Engineer: The starting design is an antibody Fv against a bacterial DUF7336 domain-containing protein.

Target: MNTVFLLHHVHEFDDGHEDVKLIGVFSTEAFARAAQQKVADLPGFRERPAGFSIDEHQVDDHIGWLEGYVTIQQVGE

Starting design: VH: QVQLVESGGGLVKPGGSLRLSCAASGFTFSYYYMTWIRQAPGQGLEWVSYIGPTGGYTYYADSVKGRFTISRDNAKNSLFLQMNSLRVEDTAVYYCARFDPIDLRMVWGQGTTVTVSS VL: DIQMTQSPSSLSASVGDRVTITCRASQSIRRYLNWYQQKPGKAPKLLIYAASKLDSGVPSRFSGSGSGTDFTLTISSLQPEDFATYYCQQLFDAKSWTFGQGTRLEIK

With each chain numbered sequentially, how does it sit?

Analyst: The heavy-chain loops cover the target's helix around Arg33, its loop at Asp41 and its stretch from Pro49 to Ile54. The light-chain loops meet target Glu12, Glu47 and Arg48. All structures and binding effects here are model predictions, so experiments might show otherwise.

Engineer: Heavy-chain Tyr59 grazes target Arg46. What's the predicted binding outcome of Tyr59Trp?

Analyst: A reduction. Tryptophan finds no lasting contact, though losing so faint a touch hardly explains the drop.

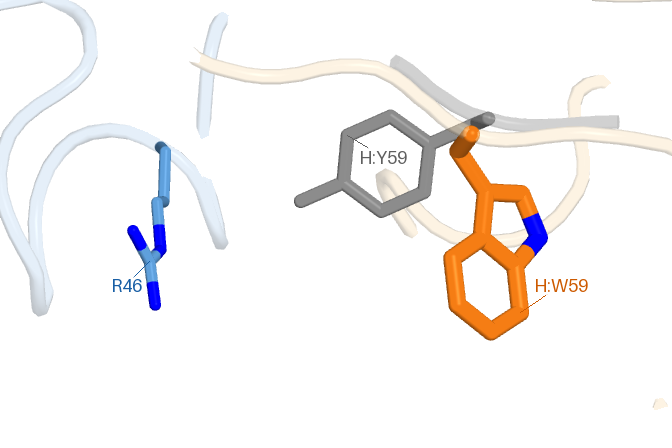
Heavy-chain Tyr59Trp near target Arg46, with the old side chain gray, the new one orange and target residues blue. Dashes in these pictures mark polar contacts in a single prediction; only those that persist from model to model count as bonds in the text.

Engineer: Heavy-chain Tyr31 lies against target Arg33 and Ala34 and hydrogen-bonds to Ala30's backbone, while heavy-chain Thr54 bonds to target Asp41. Is Tyr31Ile with Thr54Ser a predicted downgrade?

Analyst: Yes, a downgrade, and the variant cannot be placed reliably. Isoleucine lacks tyrosine's ring and hydroxyl, but either mutation could be responsible.

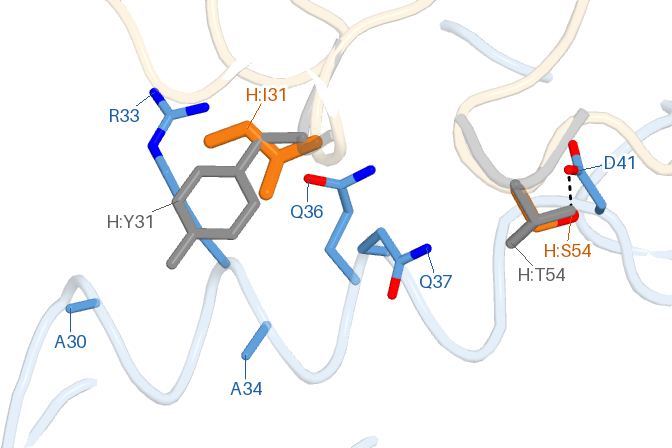
Heavy-chain Tyr31Ile and Thr54Ser with target Ala30, Arg33 and Asp41.

Engineer: Heavy-chain Ile102 contacts target Arg33 and Phe52 through Ile54. Light-chain Arg30 forms salt bridges with target Glu12 and Glu18, and light-chain Asp93 has no partner. Is predicted binding up, down or flat with Ile102Val, Arg30Trp and Asp93Glu?

Analyst: Up, and this becomes the parent sequence. Valine trades target Phe52 for Gln36, tryptophan covers Glu12 and Gly16, and glutamate brushes Glu47 and Pro49. The broad ring may outweigh the salt bridges, though this variant cannot assign credit.

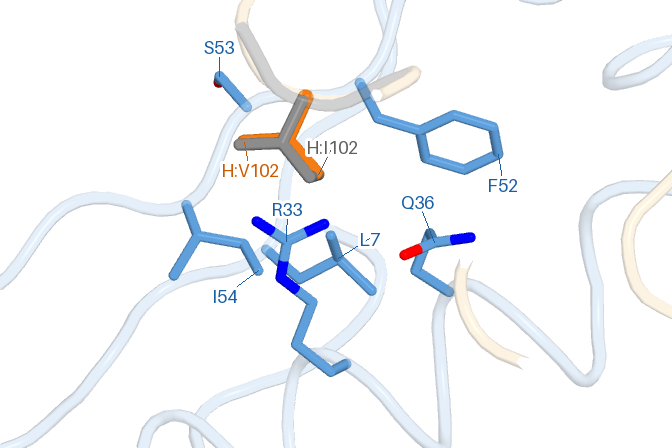
Heavy-chain Ile102Val among target Arg33, Gln36, Ser53 and Ile54.

Engineer: Heavy-chain Gly56 skims target Asp41, and light-chain Phe92 rests against target Glu12 and Arg48. Do Gly56Tyr and Phe92Pro make a weaker or stronger partner?

Analyst: Much weaker, the prediction suggests, with no dependable placement. Tyrosine may crowd its loop, or proline may distort the other while removing an aromatic contact.

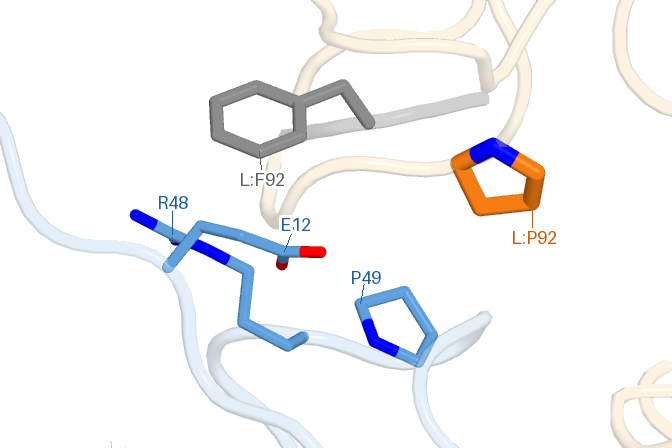
Light-chain Phe92Pro, laid onto the earlier pose, near target Glu12 and Arg48.

Engineer: Heavy-chain Tyr50 just reaches target Pro49, and heavy-chain Leu104 meets target Ala50. Is Tyr50Ile with Leu104Phe bad news for predicted binding?

Analyst: Yes, very bad news. Isoleucine loses Pro49, while phenylalanine keeps Ala50. The contacts don't explain so large a loss.

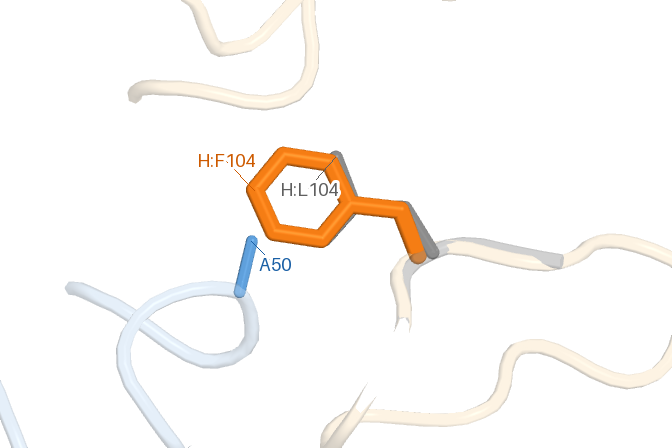
Heavy-chain Leu104Phe beside target Ala50.

Engineer: Heavy-chain Tyr31 now touches target Arg33 and bonds to Ala30 and, through its own backbone, Gln36. What's the predicted outcome of Tyr31Leu?

Analyst: A reduction. Leucine contacts target Arg33 and Gln37 but loses both hydrogen bonds, suggesting that hydrophobic bulk alone doesn't suit this helix.

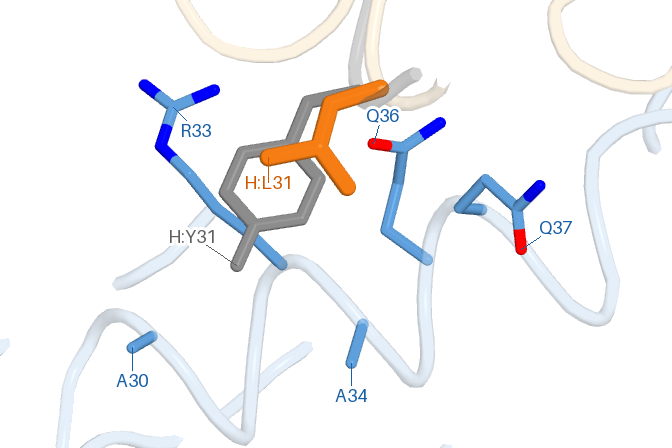
Heavy-chain Tyr31Leu against target Ala30, Arg33, Gln36 and Gln37.

Engineer: In the heavy chain, Gly56 borders target Asp41, Tyr57 contacts Asp41 and bonds to Arg46, and Val102 nestles by target Ile54. Are Gly56His, Tyr57Lys and Val102Asp together a predicted downgrade?

Analyst: Yes, a large one, leaving the binding position uncertain. Burying aspartate near Ile54 could be costly, as could bulk at 56 or lysine beside Arg46.

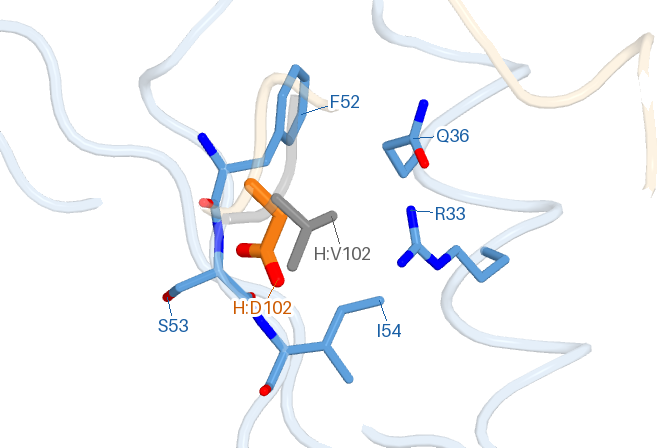
Heavy-chain Val102Asp, laid onto the earlier pose, near target Arg33 and Ile54.

Engineer: Heavy-chain Tyr31 adjoins target Arg33. Heavy-chain Phe99 and light-chain Tyr32 touch target Ala50, the latter also bonding to Glu12. Up, down or flat for Tyr31Arg, Phe99Tyr and Tyr32Trp?

Analyst: Predicted binding is far down, with no trustworthy arrangement. Arginine may repel Arg33, or the larger rings may crowd Ala50.

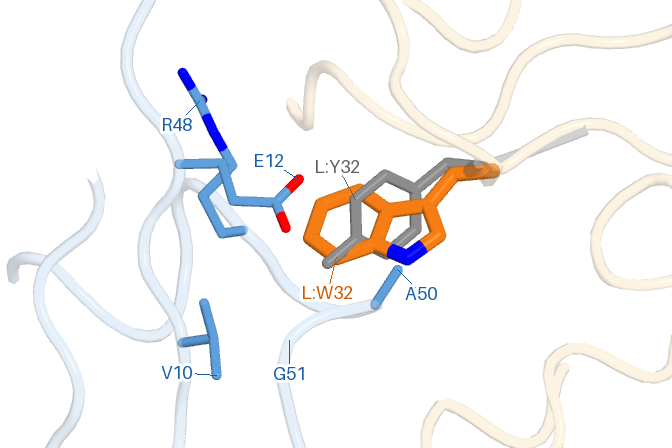
Light-chain Tyr32Trp near target Glu12 and Ala50.

Engineer: Heavy-chain Thr54 holds target Asp41 through backbone and side chain. Is Thr54Ser alone a weaker or stronger partner?

Analyst: Neither, by prediction. Serine keeps both hydrogen bonds, so the methyl seems dispensable. That points to Tyr31Ile in the earlier pairing.

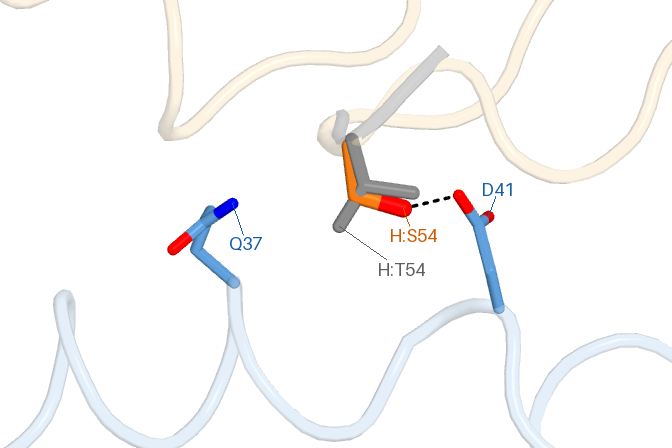
Heavy-chain Thr54Ser beside target Gln37 and Asp41.

Engineer: Heavy-chain Leu104 touches only target Ala50. Is Leu104Lys bad news for predicted binding?

Analyst: No, it's very good news, and it joins the parent sequence. Lysine keeps that contact and hydrogen-bonds to the backbone of target Ala50 and Phe52. Its amine probably satisfies exposed carbonyls, which neither leucine nor phenylalanine can do.

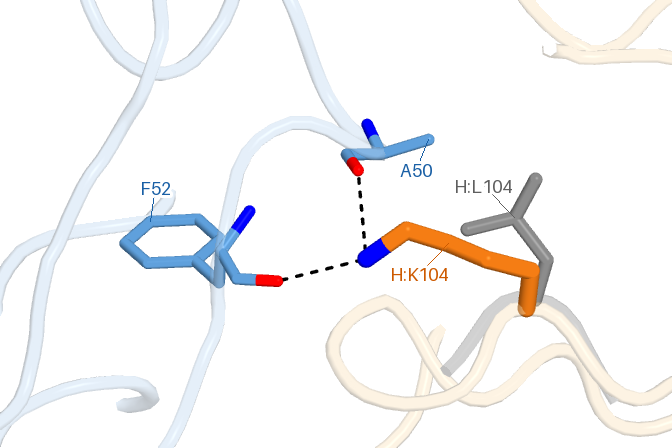
Heavy-chain Leu104Lys with target Ala50 and Phe52.

Engineer: Heavy-chain Tyr31 meets target Arg33 and Gln36. Heavy-chain Tyr50 and light-chain Leu91 graze target Pro49 and Ala50, respectively. What's the predicted outcome of Tyr31Asn, Tyr50His and Leu91Tyr?

Analyst: A reduction. The new tyrosine settles against Ala50, but histidine loses Pro49 and asparagine only skims the helix. Losing the ring at 31 is again a plausible cause.

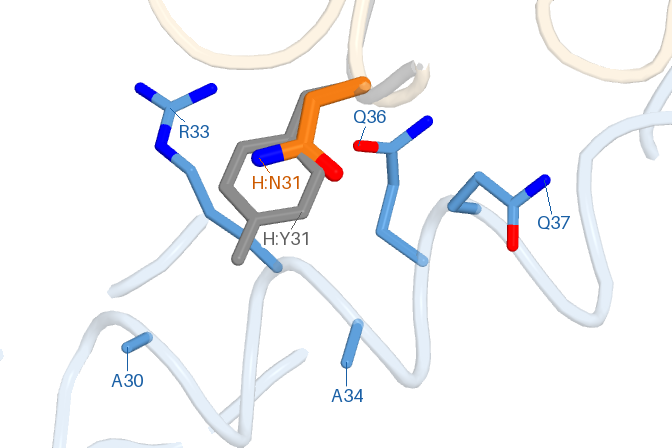
Heavy-chain Tyr31Asn near target Arg33, Gln36 and Gln37.

Engineer: Light-chain Trp30 covers target Glu12 and Gly16. Is reverting it with Trp30Arg a predicted downgrade?

Analyst: Yes, a large one, although arginine forms a salt bridge with Glu12 and bonds to Gly16's backbone. Exposed charge pairs compete with water, so broad ring contact is probably worth more here.

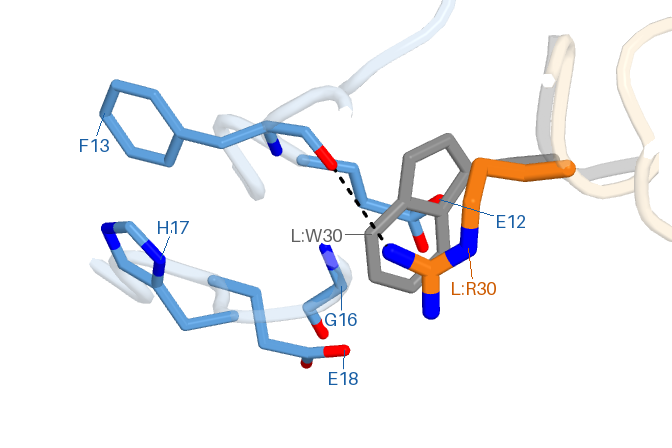
Light-chain Trp30Arg with target Glu12 and Gly16.

Engineer: Light-chain Glu93 brushes target Glu47 and Pro49. Up, down or flat for Glu93Asp?

Analyst: Predicted binding is flat. Aspartate loses those faint contacts, so Asp93Glu likely contributed little to the earlier gain. The parent sequence keeps glutamate.

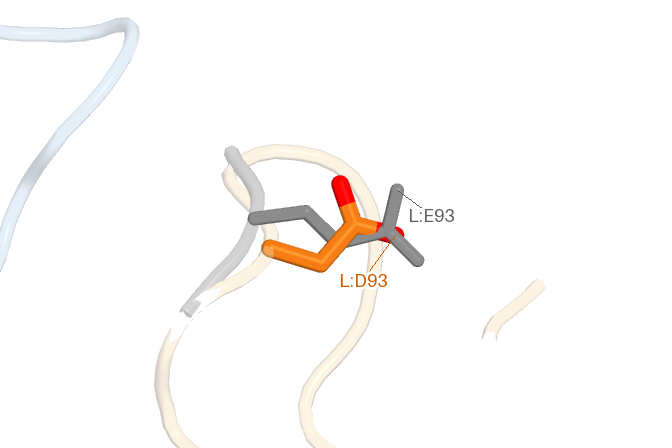
Light-chain Glu93Asp, with no target residue close enough to draw.

Engineer: Light-chain Trp30, Tyr32 and Phe92 surround target Glu12. Do Trp30Tyr, Tyr32His and Phe92Tyr make a weaker or stronger partner?

Analyst: Weaker, the prediction suggests. Histidine preserves the old contacts, Tyr30 bonds to target Phe13's backbone, and Tyr92 to Arg48 and Glu12's backbone. Those bonds may not repay the reduced packing at Gly16 and Glu12.

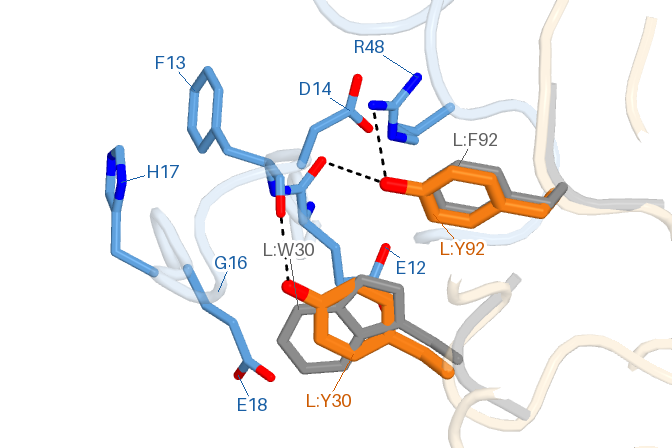
Light-chain Trp30Tyr and Phe92Tyr around target Glu12, Phe13 and Arg48.

Engineer: Heavy-chain Tyr31 touches target Arg33, while light-chain Trp30 and Ala94 touch target Glu12 and Glu47, respectively. Are Tyr31Glu, Trp30Glu and Ala94Asn bad news for predicted binding?

Analyst: Yes, very bad news, and no convincing complex emerges. The variant removes two useful rings and puts an acid by Glu12, where repulsion is plausible.

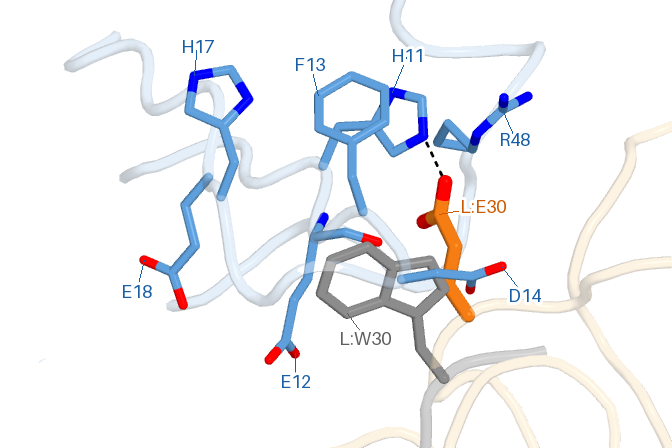
Light-chain Trp30Glu near target Glu12, Asp14 and Glu18.

Engineer: In the heavy chain, Thr54 bonds to target Asp41, Gly55 skims it, and Lys104 bonds to target Ala50 and Phe52. What's the predicted outcome of Thr54Ile, Gly55Ser and Lys104Gly?

Analyst: A reduction. Isoleucine reaches target Gln37 and loses the side-chain bond to Asp41, which serine takes over. Glycine loses all of lysine's contacts, the likeliest cost.

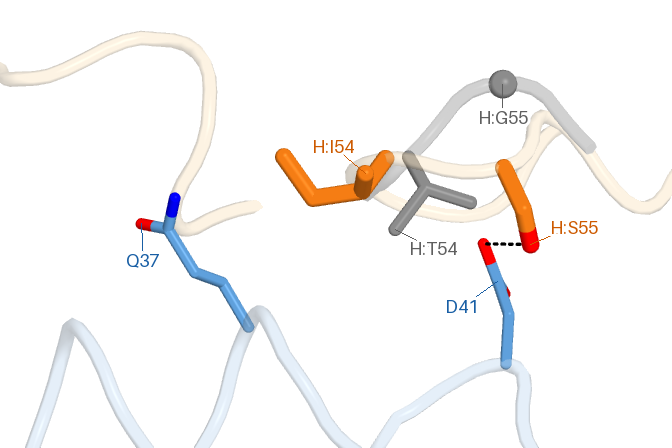
Heavy-chain Thr54Ile and Gly55Ser with target Gln37 and Asp41.

Engineer: Light-chain Phe92 spans target Glu12 and Arg48. Is Phe92Gln a predicted downgrade?

Analyst: Yes, a downgrade. Glutamine retains only Arg48, suggesting that the nonpolar ring matters for lying against both.

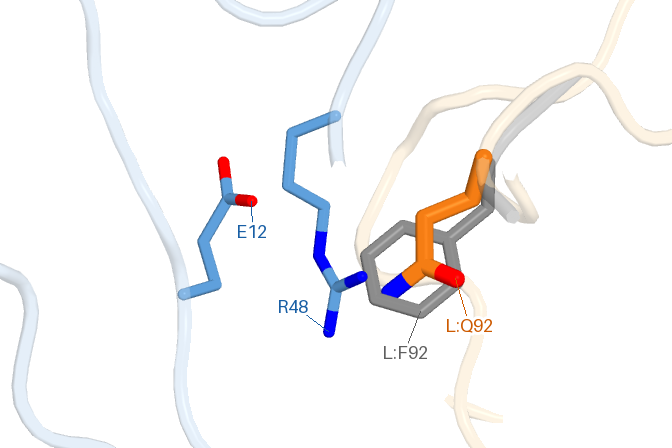
Light-chain Phe92Gln with target Glu12 and Arg48.

Engineer: Heavy-chain Tyr57 contacts target Asp41 and bonds to Arg46, while heavy-chain Asp103 has no steady partner. Up, down or flat for Tyr57Ser with Asp103Thr?

Analyst: Predicted binding is up, and both mutations are kept. Serine gives up the Arg46 bond but bonds to Asp41 through backbone and hydroxyl. Threonine grazes target Arg33, and heavy-chain Ser30, Pro53 and Thr54 gain contact with target Gln37. The smaller residue may let the loop settle closer, though neither mutation is isolated.

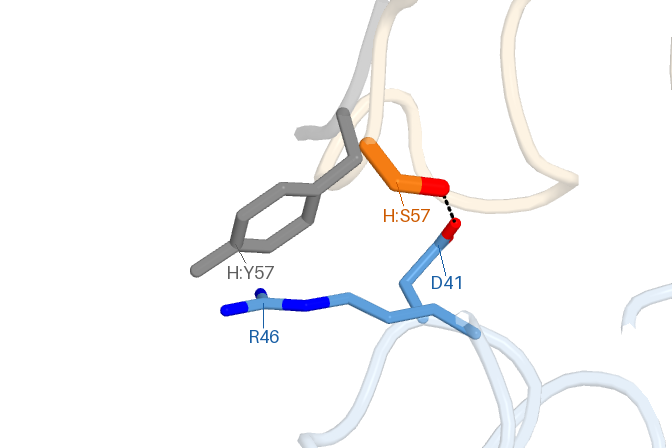
Heavy-chain Tyr57Ser beside target Asp41 and Arg46.

Engineer: Which design is best overall?

Analyst: That variant, with a confidently modelled interface and far better predicted binding than the start. It carries heavy-chain Tyr57Ser, Ile102Val, Asp103Thr and Leu104Lys, plus light-chain Arg30Trp and Asp93Glu.

Final design: VH: QVQLVESGGGLVKPGGSLRLSCAASGFTFSYYYMTWIRQAPGQGLEWVSYIGPTGGSTYYADSVKGRFTISRDNAKNSLFLQMNSLRVEDTAVYYCARFDPVTKRMVWGQGTTVTVSS VL: DIQMTQSPSSLSASVGDRVTITCRASQSIWRYLNWYQQKPGKAPKLLIYAASKLDSGVPSRFSGSGSGTDFTLTISSLQPEDFATYYCQQLFEAKSWTFGQGTRLEIK

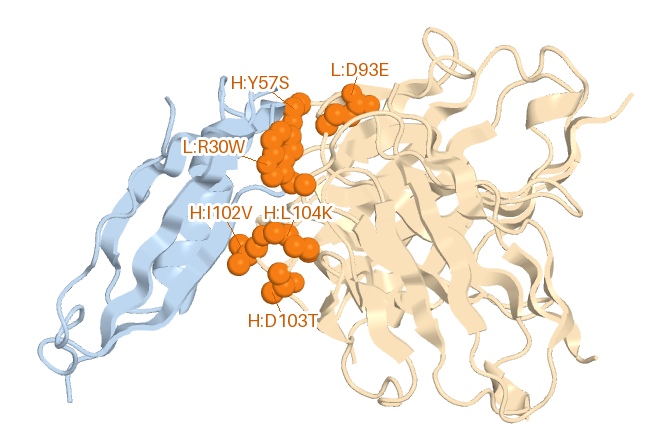
The final complex, with the target pale blue, the binder pale orange and the changed side chains as orange spheres.

Engineer: What does this target want from a binder?

Analyst: The predictions most clearly favor lysine at heavy-chain 104, bonding to the backbone of target Ala50 and Phe52, and tryptophan at light-chain 30, covering target Glu12 and Gly16. They also favor keeping light-chain Phe92 against target Glu12 and Arg48, and heavy-chain Tyr31 against the helix at Arg33. Target Asp41 appears to suit small hydroxyl side chains at heavy-chain 54 and, less certainly, 57.

They disfavor trading the rings at light-chain 30 and 92 or heavy-chain 31 for charged, polar or aliphatic side chains, even when a salt bridge results. Bulk at heavy-chain 56 and charge at heavy-chain 102 also look worth avoiding, though that evidence comes only from combined mutations.